Engineer: The surface our binder covers is a largely helical patch of tryptophans, histidines and acidic residues, plus the N-terminal stretch, on a maleylpyruvate isomerase N-terminal domain-containing protein from Phototrophicus methaneseepsis.

The target is: MSHNDAVPTIEQIREEMDASLARLLTLLDSYSEAQMLTPTDAGGWNIRDHVAHLAAWTNGVDALLNRQDRWERMGISPEAVATWDFDVMNAEMVVQHRHLAPSEAREWLIDTHKLVIADLEGMADDDMGLPDGRFVAPFTAQEGRPIYISVLEATGWHYDEHTPWIIAIAQQQA

The starting minibinder, 66 residues long, is: SRLALLYHALRSRYRSFKKDEELDRLVAEVERVYRATDSEEELERAQAPAYERMEELRAEGKERPI

Co-folded model of the target and the binder:
Amino acid sequence: MSHNDAVPTIEQIREEMDASLARLLTLLDSYSEAQMLTPTDAGGWNIRDHVAHLAAWTNGVDALLNRQDRWERMGISPEAVATWDFDVMNAEMVVQHRHLAPSEAREWLIDTHKLVIADLEGMADDDMGLPDGRFVAPFTAQEGRPIYISVLEATGWHYDEHTPWIIAIAQQQA
Amino acid sequence: SRLALLYHALRSRYRSFKKDEELDRLVAEVERVYRATDSEEELERAQAPAYERMEELRAEGKERPI
Repeated sequence: MSHNDAVPTIEQIREEMDASLARLLTLLDSYSEAQMLTPTDAGGWNIRDHVAHLAAWTNGVDALLNRQDRWERMGISPEAVATWDFDVMNAEMVVQHRHLAPSEAREWLIDTHKLVIADLEGMADDDMGLPDGRFVAPFTAQEGRPIYISVLEATGWHYDEHTPWIIAIAQQQA
Repeated sequence: SRLALLYHALRSRYRSFKKDEELDRLVAEVERVYRATDSEEELERAQAPAYERMEELRAEGKERPI
């Protein structure tokens, strides 16, 4: 096993998450409410939809780290979960948050991000390597990808993934 | 390690793409460098072509992100 496979520390993970959030929030601060609501991408999502989507997934990680059902927390029906089709699951989620103002979606992302940071700070560095299935009932998985990867896929790396898509939407209405 | 963070960020994005032989080859090279290097700069340099290919595939509608 390569020394490069060493699990990152909680501090490294937090720094990654916070840096990604800061980049996204700086970008959003440059957009008007009209830019966040009126233009849409090919899938019909405006920028507010993307921000709420990120908040919803971050909220789901808080559930996961607290050994709660993340899909239930995210408001995804058992039927949609059963498809294991993320286009289906995400479409079901996005409609639930379209009532949010852009500032409310932004605040929700910040709040859920802070919840995940607090969860991580209550853990030990060695916990970051636990199989992610250890956080899903019956909590007995012995193998699987490290939990820190599942955290970052829904948070910091996820914020970064959506950032260029958000930029493209905003450019439609400069 | 910070090398692990860089590598697994790429792996996370890679999983969202349909099978593509060029991308698979580029990711295999990234893994080879990841296993051999102590240098973040060297790893990032190896990753750049893979990220560029992913952008091409996304533009073609071949990405399904979460």

Analyst: Every structure and outcome here is computed, with no experiment behind it. Each round edits the best binder so far, which we call the reference.

Engineer: Binder Arg58, in helix 3, rests against target Trp165. Is binding lost with Arg58→Trp?

Analyst: No, it's predicted to be preserved, and the reference stays. Tryptophan also reaches target Pro164 and Ala168, but binder Arg64 loses its salt bridges to target Asp85 and Asp87. The changes may cancel.

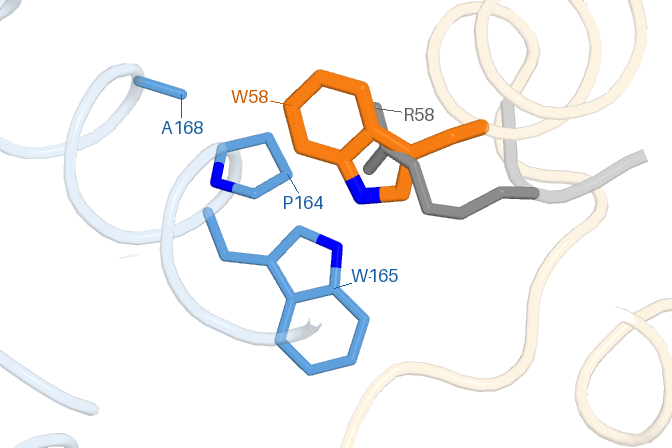
Arg58→Trp beside target Pro164, Trp165 and Ala168, with the old side chain gray, the new one orange and target residues blue. Dashes in these pictures mark polar contacts in a single prediction; the discussion ignores those that don't recur across predictions.

Engineer: Ala9, in binder helix 1, lies against target Trp157. Does Ala9→Pro bind more tightly or more loosely?

Analyst: More tightly, in the prediction, so it becomes the reference. Proline keeps that contact, and binder Arg64 settles against target Asp87. Proline usually strains a helix, but its ring may fit the tryptophan's flat face well.

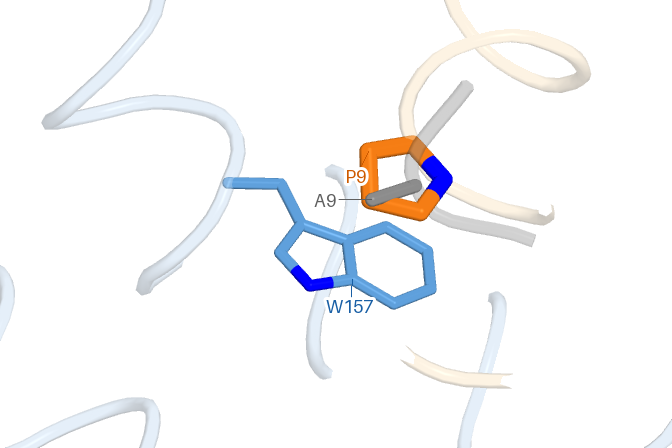
Ala9→Pro beside target Trp157.

Engineer: Tyr34, in binder helix 2, hydrogen-bonds to target Asn4 and Asp5. Would Tyr34→Trp be preferred?

Analyst: No, the reference is expected to bind better. Tryptophan still touches Asn4 and bonds to it through its own backbone, but the other hydrogen bonds go, probably with the tyrosine hydroxyl.

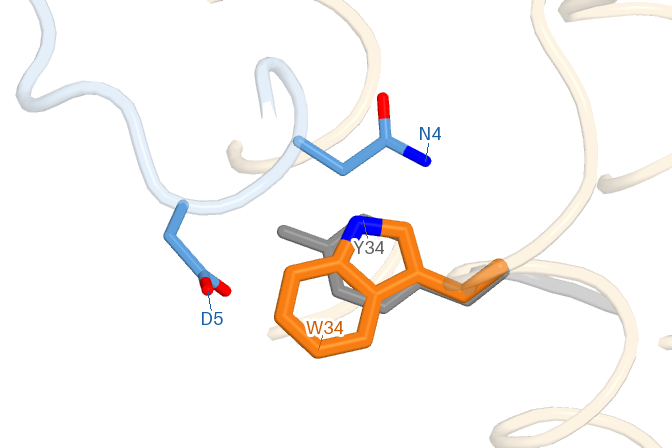
Tyr34→Trp beside target Asn4 and Asp5.

Engineer: Pro65, in the binder's tail, touches target Trp165, and its backbone bonds to target Asn90. Is binding gained or reduced with Pro65→Lys?

Analyst: Sharply reduced, as modelled. Lysine pairs with target Asp41, but the Asn90 bond goes and binder Ile66 leaves target Trp57 and Glu153. Proline's rigidity may hold the tail in place.

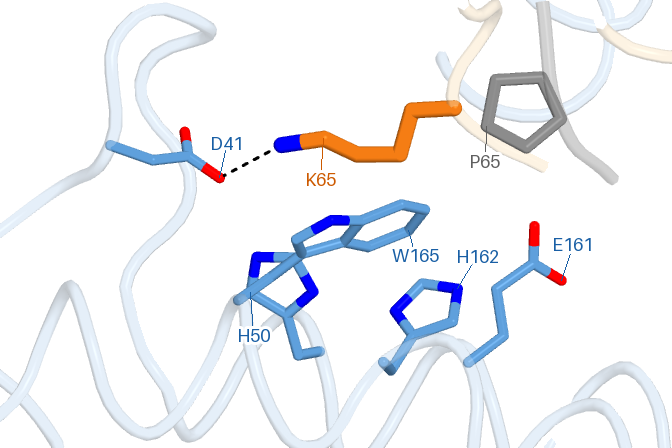
Pro65→Lys among target Asp41, His50, Glu161, His162 and Trp165.

Engineer: Leu3, in binder helix 1, leans on target Asn4. Rate Leu3→Met: helps, hurts, or neutral?

Analyst: It's predicted to hurt badly. Methionine still meets Asn4 and some contacts appear elsewhere, so the contacts don't explain the drop.

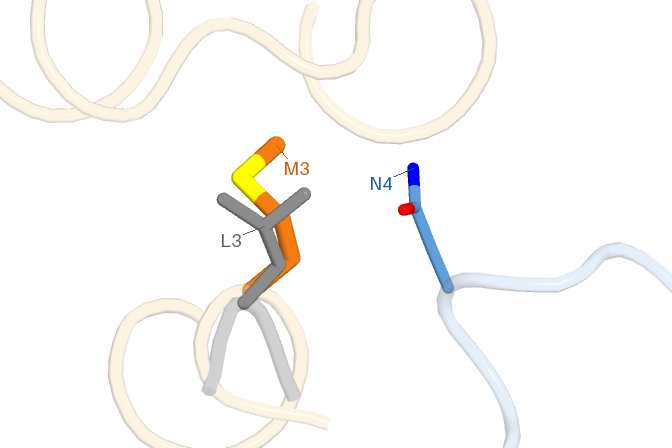
Leu3→Met beside target Asn4.

Engineer: Glu55, in binder helix 3, only grazes target Trp165. Is binding lost with Glu55→Arg?

Analyst: Yes, predicted binding declines steeply. Arginine finds no lasting partner, and the tail's contacts shift, with binder Pro65 losing its bond to target Asn90. Glutamate may support the tail indirectly.

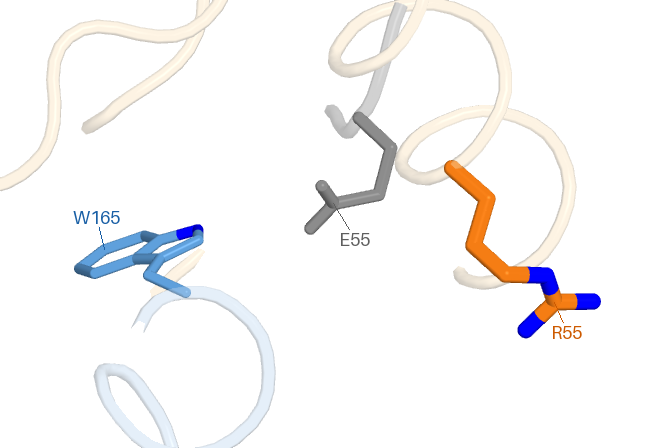
Glu55→Arg near target Trp165.

Engineer: Ala4, in binder helix 1, brushes target Asn4, Ala6 and Tyr148. Is Ala4→Leu tighter or looser?

Analyst: Far looser, by prediction, with no reliable placement on the target. There may be room here only for a small side chain.

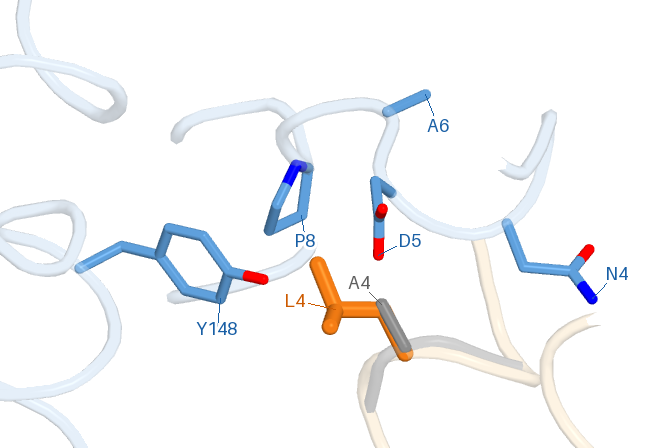
Ala4→Leu overlaid on the earlier pose, with target Asn4, Asp5, Ala6, Pro8 and Tyr148.

Engineer: Ser12, in the same helix, hydrogen-bonds to target Glu153. Would Ser12→Arg be preferred?

Analyst: No, the reference is predicted to bind far better, and the variant's position is uncertain. Arginine complements the nearby acids in charge but is probably too bulky.

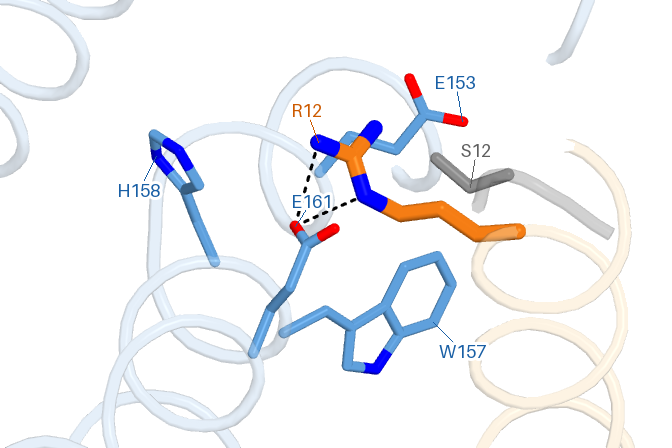
Ser12→Arg with target Glu153, Trp157, His158 and Glu161.

Engineer: Leu5, also in binder helix 1, sits against target Pro8. Is binding gained or reduced with Leu5→Glu?

Analyst: Greatly reduced in the model, with no dependable pose. The edit puts a carboxylate into a largely nonpolar spot near target Glu16, likely costing both packing and charge compatibility.

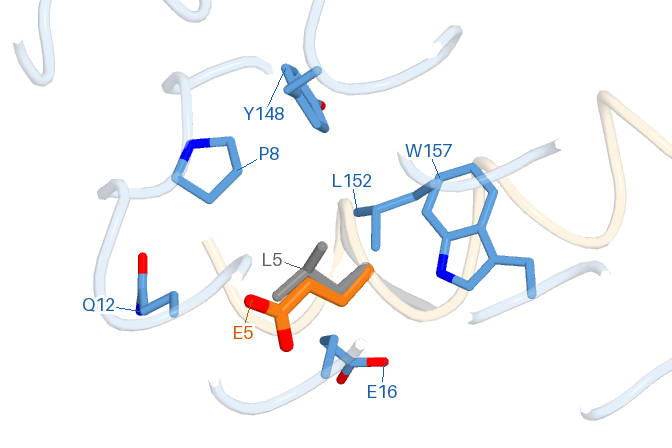
Leu5→Glu overlaid on the earlier pose, with target Pro8, Gln12, Glu16, Tyr148, Leu152 and Trp157.

Engineer: Back to binder Leu3, against target Asn4. Does Leu3→Phe help, hurt or do neither?

Analyst: It hurts predicted binding severely. Phenylalanine keeps the Asn4 contact, and binder Arg64 no longer nestles against target Asp87, which explains little. Since methionine also fares poorly, leucine's particular shape may matter.

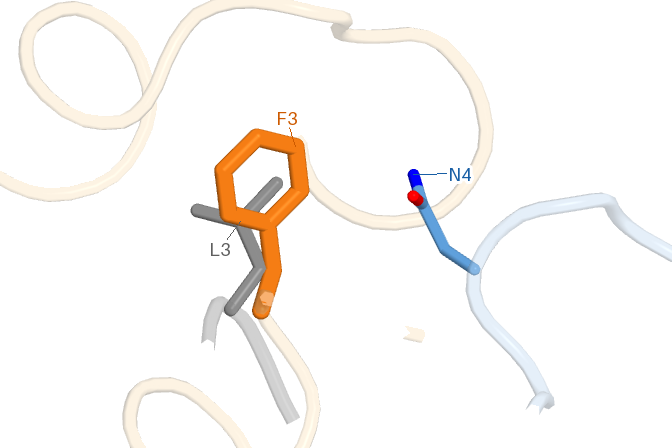
Leu3→Phe beside target Asn4.

Engineer: His8, in binder helix 1, lies against target Ile149 and Trp157. Is binding lost with His8→Arg?

Analyst: Yes, computed binding falls heavily, and no trustworthy pose emerges. A compact ring probably suits these hydrophobic neighbors better than a long, charged chain.

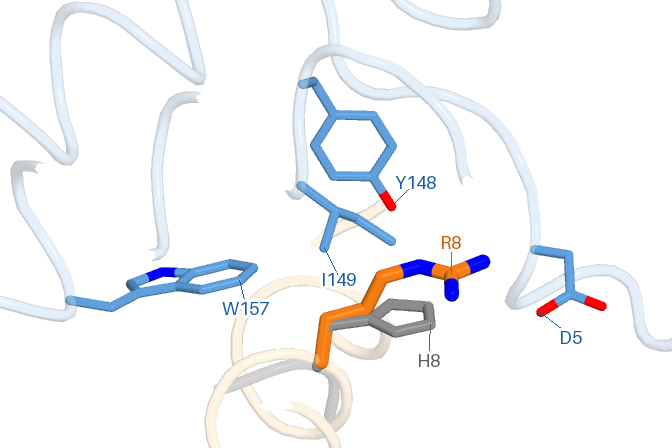
His8→Arg overlaid on the earlier pose, with target Asp5, Tyr148, Ile149 and Trp157.

Engineer: Arg15, further along that helix, forms a salt bridge with target Glu153 but sits near the like-charged target Arg145. Is Arg15→Ala tighter or looser?

Analyst: Much looser, the prediction says, and it can't be placed with confidence. Losing the salt bridge may outweigh any relief from repulsion.

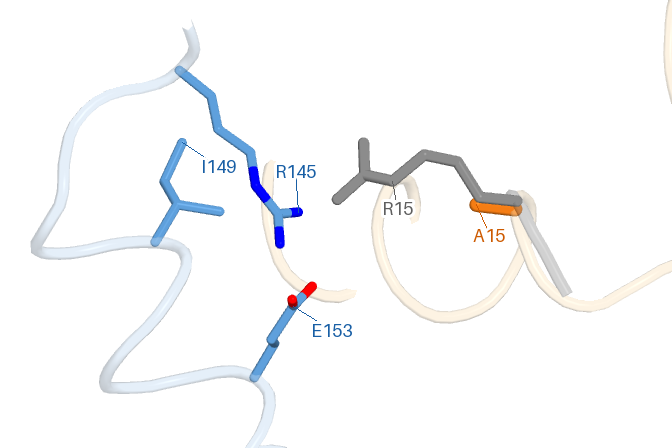
Arg15→Ala overlaid on the earlier pose, with target Arg145, Ile149 and Glu153.

Engineer: Binder Glu55 again, with its faint touch on target Trp165. Would Glu55→Gly be preferred?

Analyst: No, the reference is expected to bind much better. Glycine has no lasting target contact, and binder Pro65 again loses its bond to target Asn90. Both replacements remove the acid, which may help organize the binder itself.

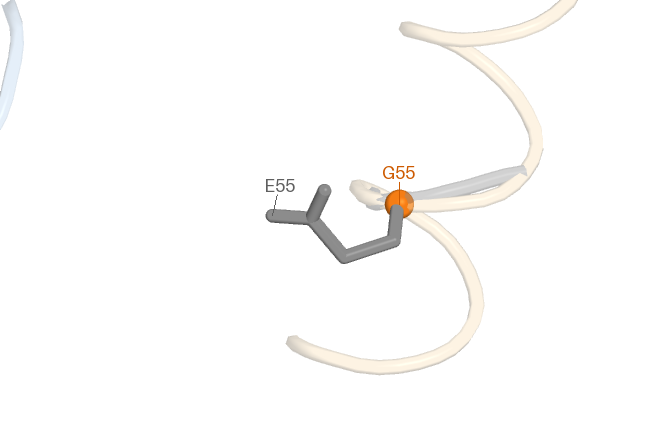
Glu55→Gly, with the old binder overlaid on the new pose and no target residue close enough to draw.

Engineer: Glu44, in binder helix 3, has no persistent contact with the target. Is binding gained or reduced with Glu44→Arg?

Analyst: Gained, as predicted, and this becomes the reference. Arginine stays clear of the target too, so contacts offer no explanation. A more positive binder might suit this acidic surface.

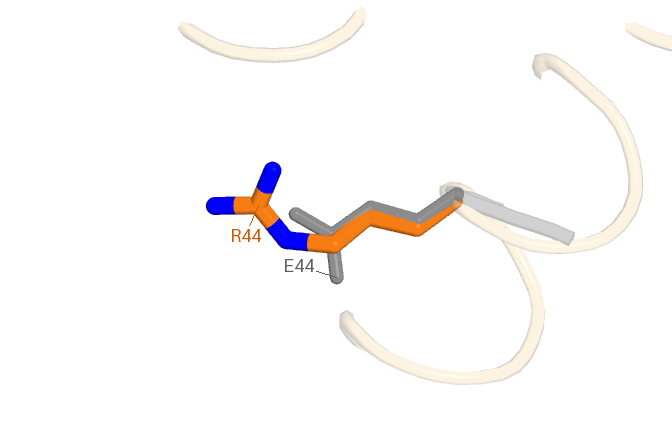
Glu44→Arg, with no target residue close enough to draw.

Engineer: On this reference, binder Pro65 still meets target Asn90 and Trp165. How does Pro65→Lys rate here?

Analyst: It's predicted to hurt greatly. Lysine keeps the Asn90 bond this time and reaches target Trp45 and Asp87, but binder Arg64 loses its salt bridge to Asp87. Binder Ile66 again leaves target Trp57 and Glu153, suggesting that proline positions its neighbor.

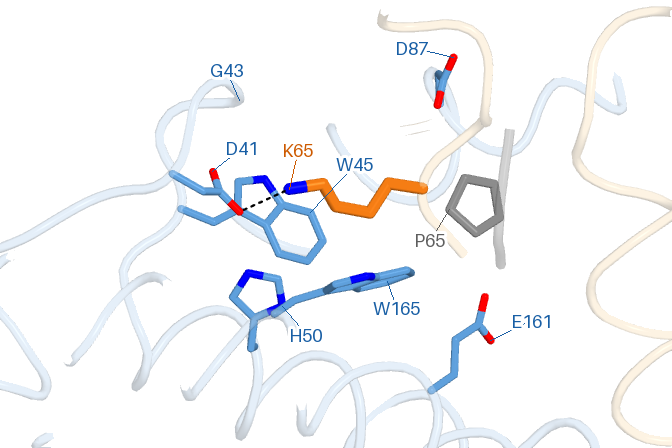
Pro65→Lys among target Asp41, Gly43, Trp45, His50, Asp87, Glu161 and Trp165.

Engineer: Glu63, in the binder's tail, sits close to another acid, target Glu161. Is binding lost with Glu63→Gln?

Analyst: No, there's a large predicted gain, making this the reference. Glutamine hydrogen-bonds to Glu161 and rests on target Trp165, while binder Leu5 picks up target Glu16. A similarly sized amide likely turns repulsion into attraction.

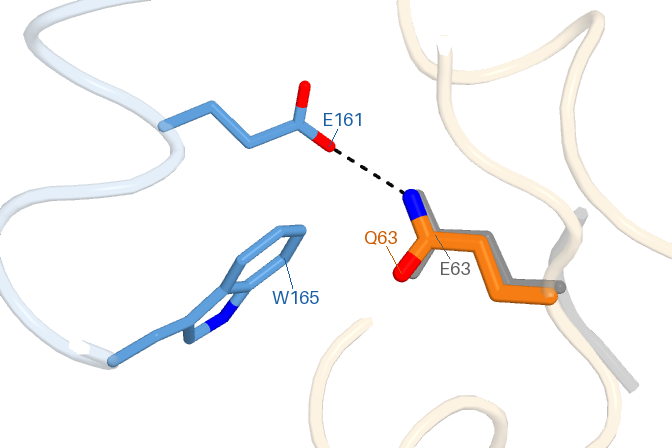
Glu63→Gln beside target Glu161 and Trp165.

Engineer: Binder Ile66 ends the chain against target Trp57, Phe86, Glu153 and His158, its backbone bonding to target His53 and His158. Is Ile66→Asp tighter or looser?

Analyst: Far looser, as computed. Aspartate holds on only to His158 and lies near the like-charged target Glu161, while binder Arg64 loses its salt bridge to target Asp85. This aromatic pocket apparently needs a hydrophobic side chain.

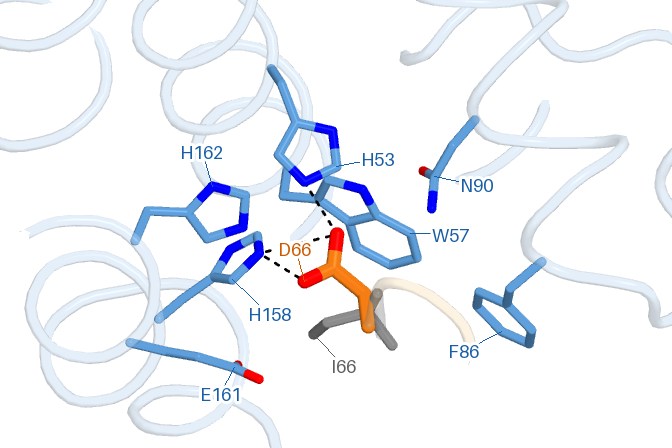
Ile66→Asp among target His53, Trp57, Phe86, Asn90, His158, Glu161 and His162.

Engineer: Which design comes out best overall?

Analyst: Ala9→Pro + Glu44→Arg + Glu63→Gln, with a confidently modelled interface and far better predicted binding than the start.

Its sequence is: SRLALLYHPLRSRYRSFKKDEELDRLVAEVERVYRATDSEEELRRAQAPAYERMEELRAEGKQRPI

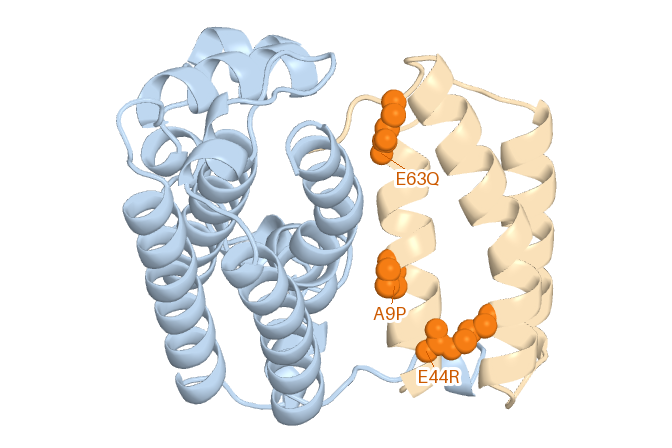
The whole final complex, target pale blue and binder pale orange, with side chains that differ from the start as orange spheres.

Engineer: What does this target want from a binder?

Analyst: In binder helix 1, the predictions favor His8, Pro9 and a small, polar Ser12 around target Trp157, with nonpolar Leu3 and Leu5 and a small Ala4 toward the target's N-terminus. Binder Tyr34 supplies hydrogen bonds there. They also favor keeping binder Arg15, although its salt bridge is absent from the final model.

In the binder's tail, they favor neutral Gln63 beside target Glu161, Arg64 facing target Asp85 and Asp87, rigid Pro65, and hydrophobic Ile66 in the aromatic pocket. At the margin and beyond, they prefer binder Glu55 and Arg44, for less clear reasons.

They argue against acids near target Glu161, charges in nonpolar spots, and extra bulk at binder positions 4 and 12, even where the charge looks complementary.